# Fitting a nanobody to a Bradyrhizobium nucleoside deaminase

This site on a Bradyrhizobium nucleoside deaminase mixes conflicting chemistry: greasy side chains lie among charged ones, mostly basic, across helix, loop and strand. A binder has to cover nonpolar surface without burying unpaired charges. The binder here is a nanobody, numbered sequentially along its chain, as is the target, rather than by an antibody scheme. All structures and binding outcomes are computational estimates, and none has been measured.

Target: MSRSEADVQDLRMMERCLELARQGVKQGELPFGVVIASRGQVIAEATNRVSSECDVTRHAELAALSEAQKILRRKRLPHCTLYSIVEPCPMCSFPAREARIGRVVFAISSPVMGGFSKWDESWSQLFGQRPRKLSGFLPGYAEGGATWFAIWVLIDR

Starting design: QVQLQESGGGLVQAGGSLRLSCAASGIIIRDNTMAWYRQTPGKQRERIAIIYVYGGTSYVDSVKGRFTISRDDAKNTMYLQMNSLIPEDTAVYYCNLIKIRDEERTDFWGRGTQVTVSS

Predicted starting complex, target first:
Amino acid sequence: MSRSEADVQDLRMMERCLELARQGVKQGELPFGVVIASRGQVIAEATNRVSSECDVTRHAELAALSEAQKILRRKRLPHCTLYSIVEPCPMCSFPAREARIGRVVFAISSPVMGGFSKWDESWSQLFGQRPRKLSGFLPGYAEGGATWFAIWVLIDR
Amino acid sequence: QVQLQESGGGLVQAGGSLRLSCAASGIIIRDNTMAWYRQTPGKQRERIAIIYVYGGTSYVDSVKGRFTISRDDAKNTMYLQMNSLIPEDTAVYYCNLIKIRDEERTDFWGRGTQVTVSS
Repeated sequence: MSRSEADVQDLRMMERCLELARQGVKQGELPFGVVIASRGQVIAEATNRVSSECDVTRHAELAALSEAQKILRRKRLPHCTLYSIVEPCPMCSFPAREARIGRVVFAISSPVMGGFSKWDESWSQLFGQRPRKLSGFLPGYAEGGATWFAIWVLIDR
Repeated sequence: QVQLQESGGGLVQAGGSLRLSCAASGIIIRDNTMAWYRQTPGKQRERIAIIYVYGGTSYVDSVKGRFTISRDDAKNTMYLQMNSLIPEDTAVYYCNLIKIRDEERTDFWGRGTQVTVSS
């Protein structure tokens, strides 16, 4: 796949994450949506269910990972890309590494809370590529703020 | 050629039950994940129940405890048992089969069956 084709696919998948985030907000959730894709096709999608289920572990990333493994009938997903608007937290980044997700793409870093922002090169050699930050996807967003709250404002528009 | 045919829809009073069937031809359902979706006018199609190859099931909250997805491999047919129906369940219901080949996903869809729940 050429770089231009990869950029188009990453943008398309990230736009789907944004639509999922909008759906989650309408259902009373934080604005997080996650897509797991392989070979340009969506394998699994999920939204946050932390508020509706009163359970801090019900992040969209974990739900999407579990679904993708069941659909593909594999514990390891080396040809899958996980897309999330916000950098996955440590609770979600570790299972992504355990599942050997081949690629992670996000639009907004979480430098204090993010599970990839303190990526150790020696550790990461076992799990594939460094995550891609999709810069410029959210025009008007300033880094360093209350990330998920800022997304809420942007998707409400 | 793969074909999915839904049946069992119709008009039912609130509190009633229906059983939807999805008969498959041209493919063996035992080896494939299957799901039920529904769509109301003006809304996107929503997945409400899924049954995985290994037999596990999952439901959206709005139908959990009232709807049961199952399949009969000998008849090559998937079912949706719908109990305690409410007017909000009124929709066109679609059968979906997910085929995985070399990590490529192909979806097959039925034509849909109307379910109408009157108060």

Each candidate is made from the current lead, initially the starting design, and compared with it.

## 1. Y52R/I98S

Binder Y52, in CDR2, hydrogen-bonds to target E67 and rests against K70, while I98, in CDR3, touches target I71. When Y52R/I98S is modeled, the complex is strongly destabilized. No reliable pose emerges. Placing arginine beside target K70 and losing nonpolar contact with I71 are both plausible causes.

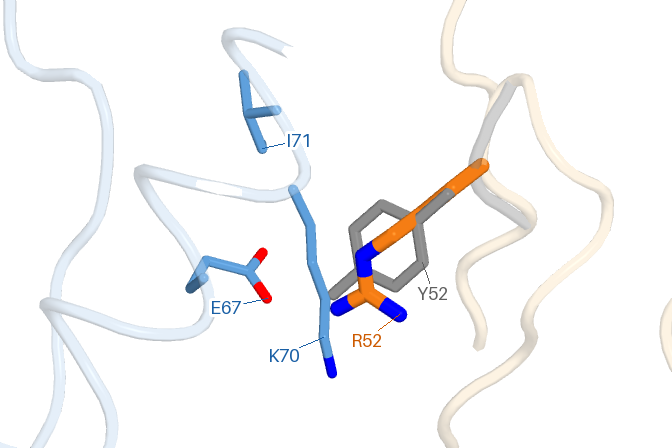
Y52R overlaid on the earlier pose near target E67, K70 and I71, with the old side chain gray, the new one orange and target residues blue. Each close-up shows one of several predicted models, with close polar atoms joined by dashes; some don't hold up in repeat predictions, and the text doesn't count them.

## 2. Y52K/I100L

Binder Y52 contacts target E67 and K70, and I100, in CDR3, sits against target I71 and L72. Applied to this binder, Y52K/I100L yields a much looser predicted binder. Its placement is uncertain. Lysine may be repelled by target K70, but leucine's different branching could also matter.

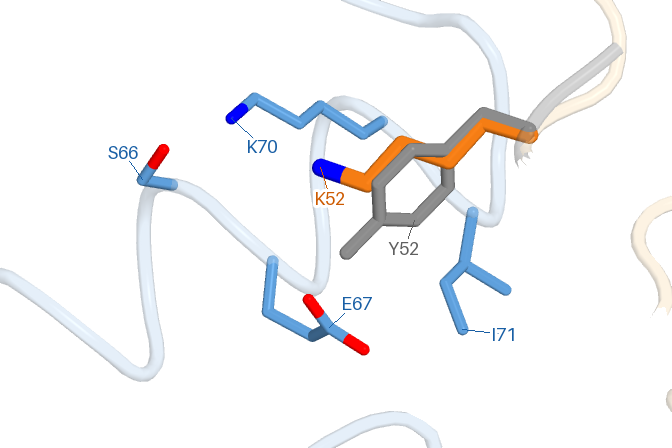
Y52K overlaid on the earlier pose near target E67, K70 and I71.

## 3. I100W

Binder I100 covers the nonpolar target pair I71 and L72. Benchmarked against the current lead, I100W ranks far lower for predicted binding. The model finds no convincing arrangement. Tryptophan is also hydrophobic, so its bulk or shape is the likely problem.

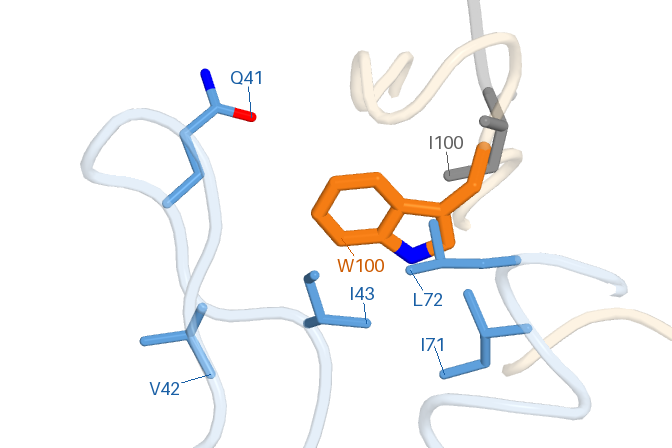
I100W with target Q41, V42, I43, I71 and L72.

## 4. R105E

Binder R105, in CDR3, lies against target I43 and hydrogen-bonds to its backbone. With the current lead as the baseline, R105E sharply lowers predicted affinity. No dependable pose remains. Glutamate is shorter and cannot donate a hydrogen bond, so it probably loses this hold on the target strand.

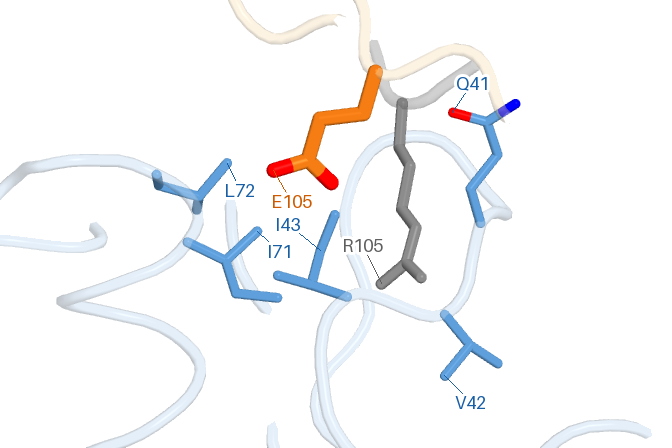
R105E overlaid on the earlier pose near target Q41, V42 and I43.

## 5. I98V/E103W

In CDR3, binder I98 touches target I71, while E103 forms a salt bridge with target R74 and contacts H79. When I98V/E103W is modeled, the complex is stabilized, and this candidate becomes the current lead.

V98 only grazes target I71. W103 gives up the salt bridge but spreads across target R39, L72, R74, L77, P78 and H79, and its backbone hydrogen-bonds to S38. Binder D31 also gains a backbone hydrogen bond to target R73. The broad indole ring plausibly suits this mix of nonpolar groups and arginines, although neither substitution is tested alone.

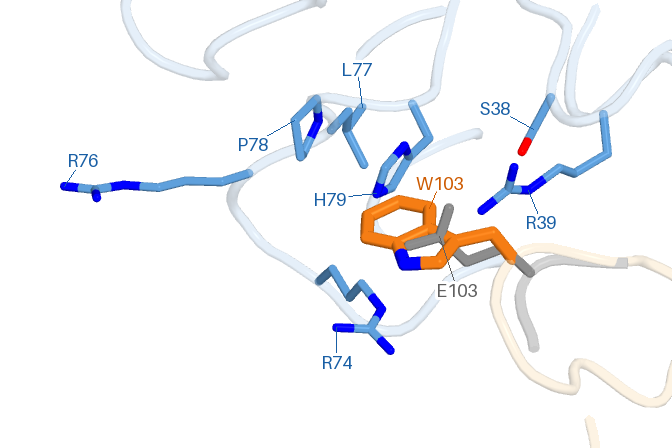
E103W with target S38, R39, R74, L77, P78 and H79.

## 6. Y52F

Binder Y52 lies against target E67 and K70, its hydroxyl bonded to E67. Y52F yields a tighter predicted binder and is carried forward.

F52 loses the hydrogen bond, keeps both neighbors and adds target I71. Elsewhere, binder W103 reaches target C80, and R105 bonds to the backbone of target V42. Without the hydroxyl, the ring may settle better against the helix.

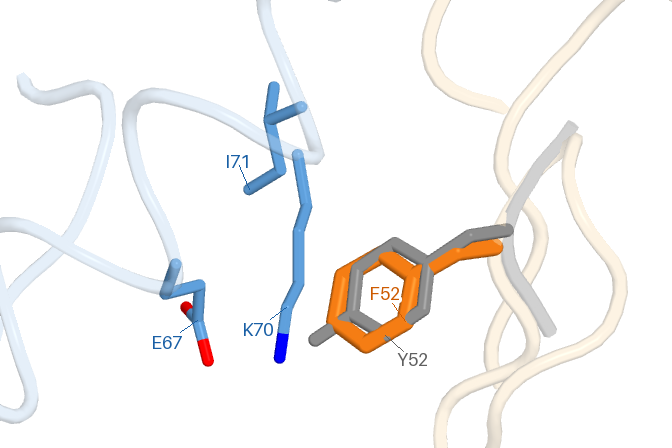
Y52F with target E67, K70 and I71.

## 7. Y54Q/W103H

Binder Y54, in CDR2, now only brushes target K70, while W103 spans target R39, L72 and the loop beyond. Against the current lead, Y54Q/W103H ranks far lower for predicted binding. No trustworthy pose results. The smaller, more polar histidine probably covers less of that patch, though Q54 may contribute.

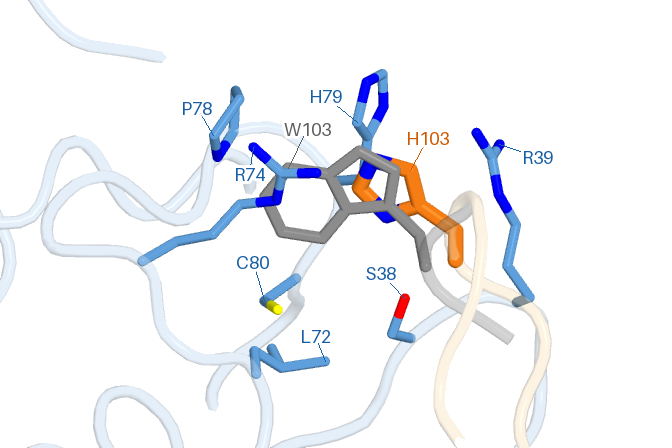
W103H overlaid on the earlier pose near target R39, L72, R74, P78 and H79.

## 8. D102K/W103A

Binder D102, in CDR3, has marginal contact with target R39, next to the extensive contacts of W103. Relative to the current lead, D102K/W103A greatly lowers predicted affinity. The binder cannot be placed with confidence. Alanine removes the ring and lysine brings positive charge near target R39, and either could be responsible.

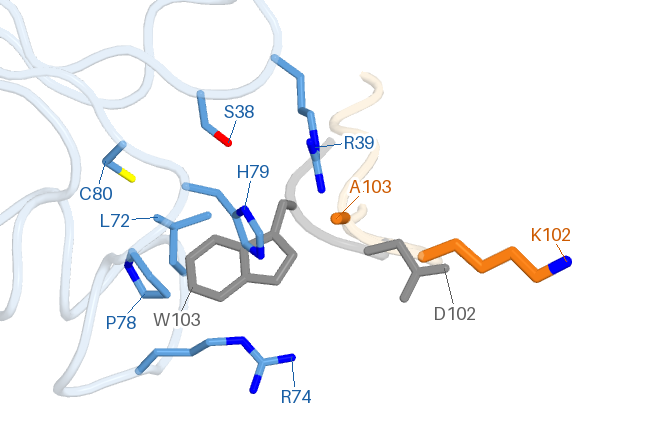
W103A and D102K overlaid on the earlier pose near target R39, L72, R74 and H79.

## 9. T33E/E104Y

Binder T33, in CDR1, skims target K70 and I71, and E104, in CDR3, skims target R39 and Q41. When T33E/E104Y is modeled, the complex is severely destabilized. No clear pose is found, and such light original contacts do not explain why.

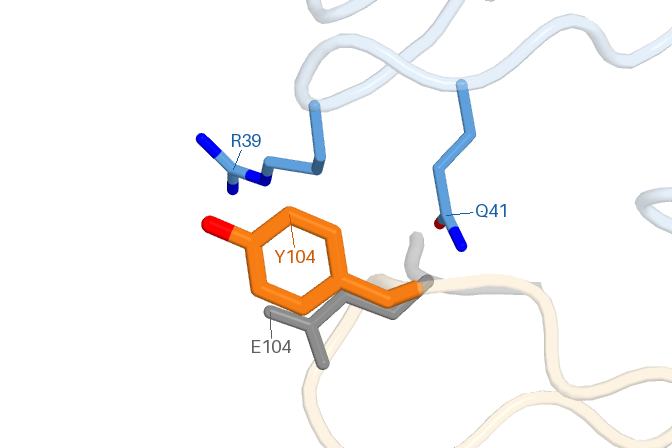
E104Y overlaid on the earlier pose near target R39 and Q41.

## 10. Y54E/E104Q

Binder Y54 lightly touches target K70, as E104 does target R39 and Q41. Y54E/E104Q yields a tighter predicted binder and becomes the current lead.

E54 still only grazes target K70, while Q104 settles against target R39. Binder R105 loses its bond to target V42. An acid near lysine and a closer fit for glutamine could each help, but the two effects cannot be separated.

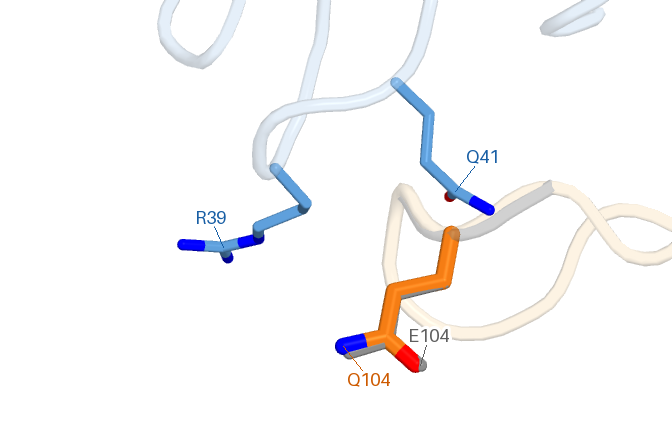
E104Q with target R39 and Q41.

## 11. F52Y/W103D

Binder F52 rests on target E67, K70 and I71, and W103 covers the patch around target L72 and R74. Benchmarked against the current lead, F52Y/W103D ranks lower for predicted binding.

Y52 regains its hydrogen bond to target E67. D103 keeps the backbone bond to target S38 and forms a salt bridge with R74, but the broad packing disappears. Binder D102 adds a backbone bond to target R39. These polar gains apparently fail to replace the ring, though reversing the favorable Y52F may also cost something.

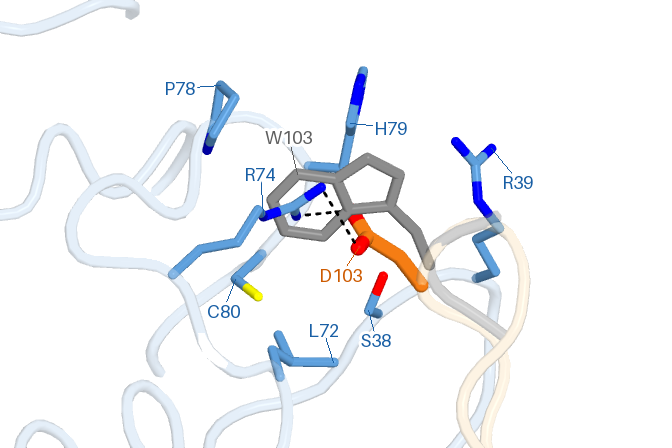
W103D with target S38, R39, L72, R74 and H79.

## 12. F52R/D102S

Binder F52 lies on the target helix at E67, K70 and I71, while D102 sits at the edge of target R39. With the current lead as the baseline, F52R/D102S steeply lowers predicted affinity. The pose is unreliable. Every candidate with a basic residue at 52 fares this way, which suggests a poor match beside target K70, but each carries a second substitution.

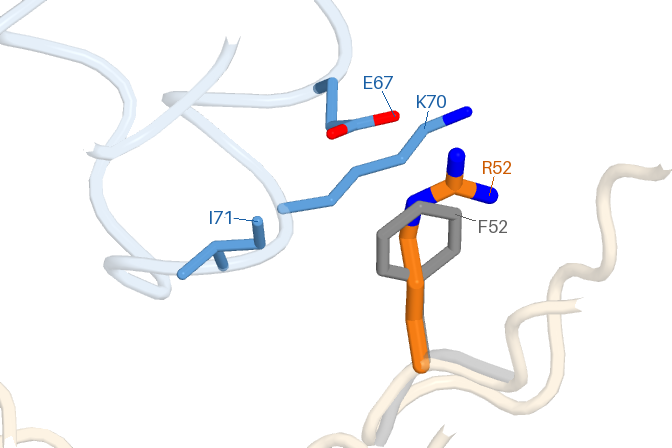
F52R overlaid on the earlier pose near target E67, K70 and I71.

## 13. E54D

Binder E54 makes only glancing contact with target K70. When E54D is modeled, the complex is strongly destabilized.

D54 has no stable target contact. Binder framework residue D61 moves near the like-charged target E53, and R105 regains its bond to target V42. Reach may matter, since the longer tyrosine and glutamate both touch target K70, but these contacts hardly explain so large a loss.

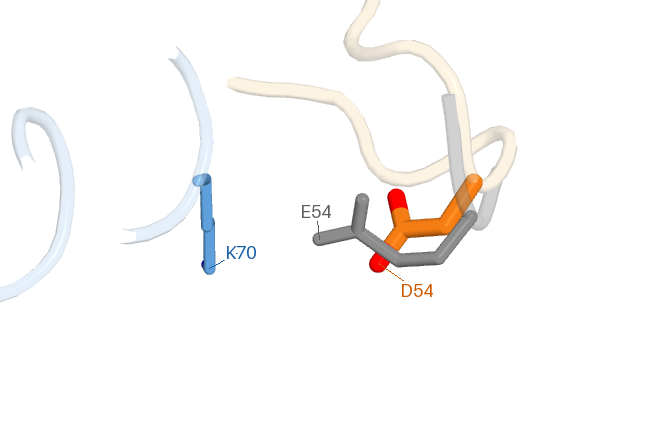
E54D with target K70.

## 14. I100E

Binder I100 sits against target I71 and L72. I100E yields a far looser predicted binder. No credible pose appears. A carboxylate is probably costly to bury against these hydrocarbon side chains, even with basic target residues nearby.

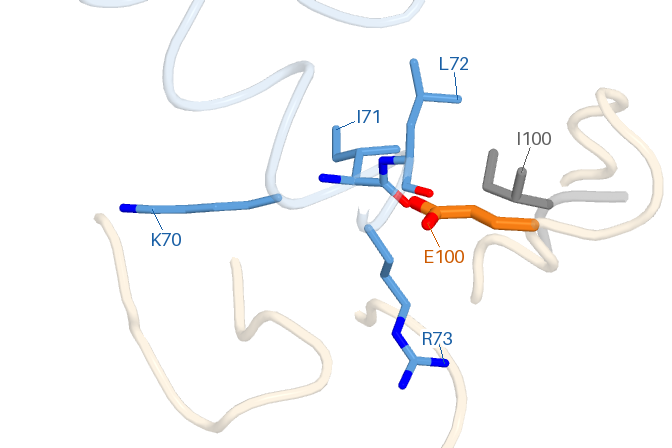
I100E overlaid on the earlier pose near target K70, I71, L72 and R73.

## 15. F52L

The ring of binder F52 contacts target E67, K70 and I71. Compared with the current lead, F52L ranks lower for predicted binding.

L52 retains only target K70, while binder R105 recovers its bond to target V42. Leucine is hydrophobic but seems too small to span the helix face as a flat ring does.

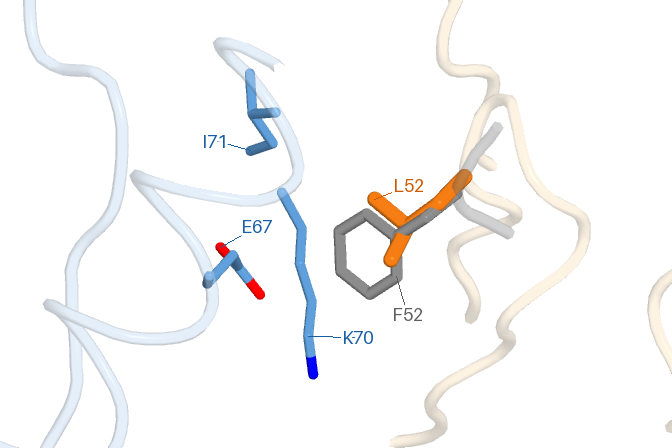
F52L with target E67, K70 and I71.

## 16. D31V/I100L

Binder D31, in CDR1, now just brushes target R73, and I100 contacts target I71 and L72. Against the current lead, D31V/I100L greatly lowers predicted affinity. The binder's position is unresolved. Position 100 may need isoleucine's particular shape, but leucine is never tested alone, and removing an acid near target R73 could also hurt.

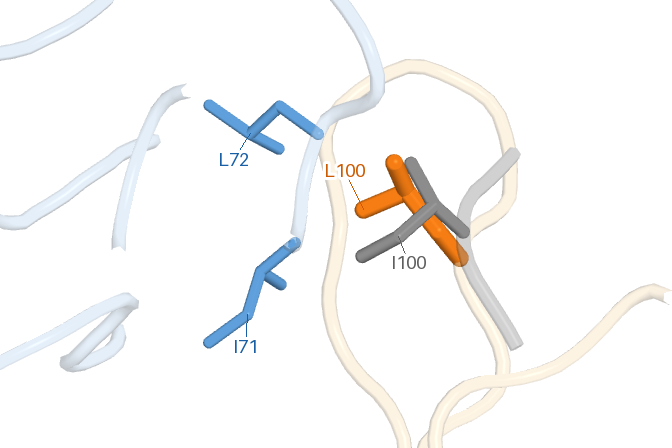
I100L with target I71 and L72.

## 17. R105F

Binder R105 lies against target I43 and bonds to its backbone, while its own backbone bonds to target Q41. When R105F is modeled, the complex is heavily destabilized. No firm pose is obtained. Like glutamate, phenylalanine has no side-chain hydrogen-bond donor, which suggests that nonpolar contact with target I43 is insufficient.

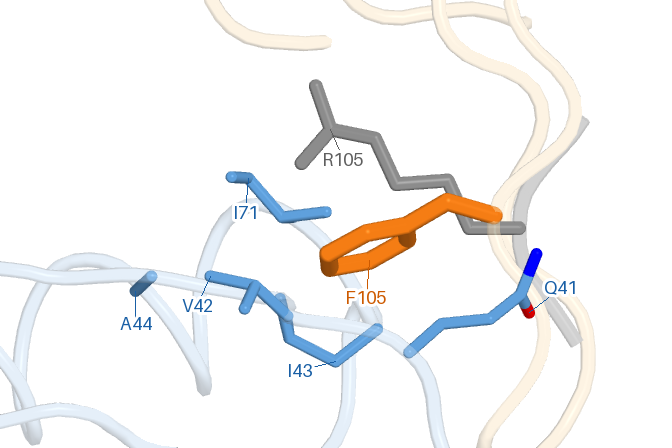
R105F overlaid on the earlier pose near target Q41, V42 and I43.

## The best design

Candidate 10 is the best overall, carrying Y52F/Y54E/I98V/E103W/E104Q. Its predicted binding ranks far above the starting design's, with moderate confidence in the modeled interface.

Final design: QVQLQESGGGLVQAGGSLRLSCAASGIIIRDNTMAWYRQTPGKQRERIAIIFVEGGTSYVDSVKGRFTISRDDAKNTMYLQMNSLIPEDTAVYYCNLVKIRDWQRTDFWGRGTQVTVSS

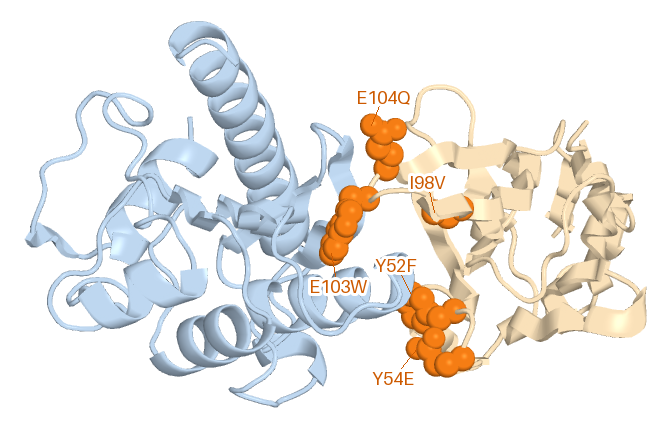
The whole final complex, with the target pale blue, the binder pale orange and side chains that differ from the start as orange spheres.

## What this target wants

The predictions favor well-fitted nonpolar contacts at three binder positions: phenylalanine at 52 across target E67, K70 and I71, isoleucine at 100 against target I71 and L72, and tryptophan at 103 over target R39, L72 and the loop around R74. The evidence for 103 comes only from paired substitutions. Arginine at 105 supplies a long hydrogen-bond donor for the backbone of target I43.

At the rim, the models favor glutamate over aspartate at binder position 54 and accommodate glutamine at 104. Binder V53 rests on target R73, and framework R47 and D61 form salt bridges with target E67 and R49, though none of these positions is varied.

The predictions argue against bulk or negative charge at 100 and against replacing R105 with an acidic or purely nonpolar residue. Less firmly, they disfavor basic residues at 52 and smaller residues at 103. At 52 and 103, packing appears to be worth more than an extra hydrogen bond or salt bridge.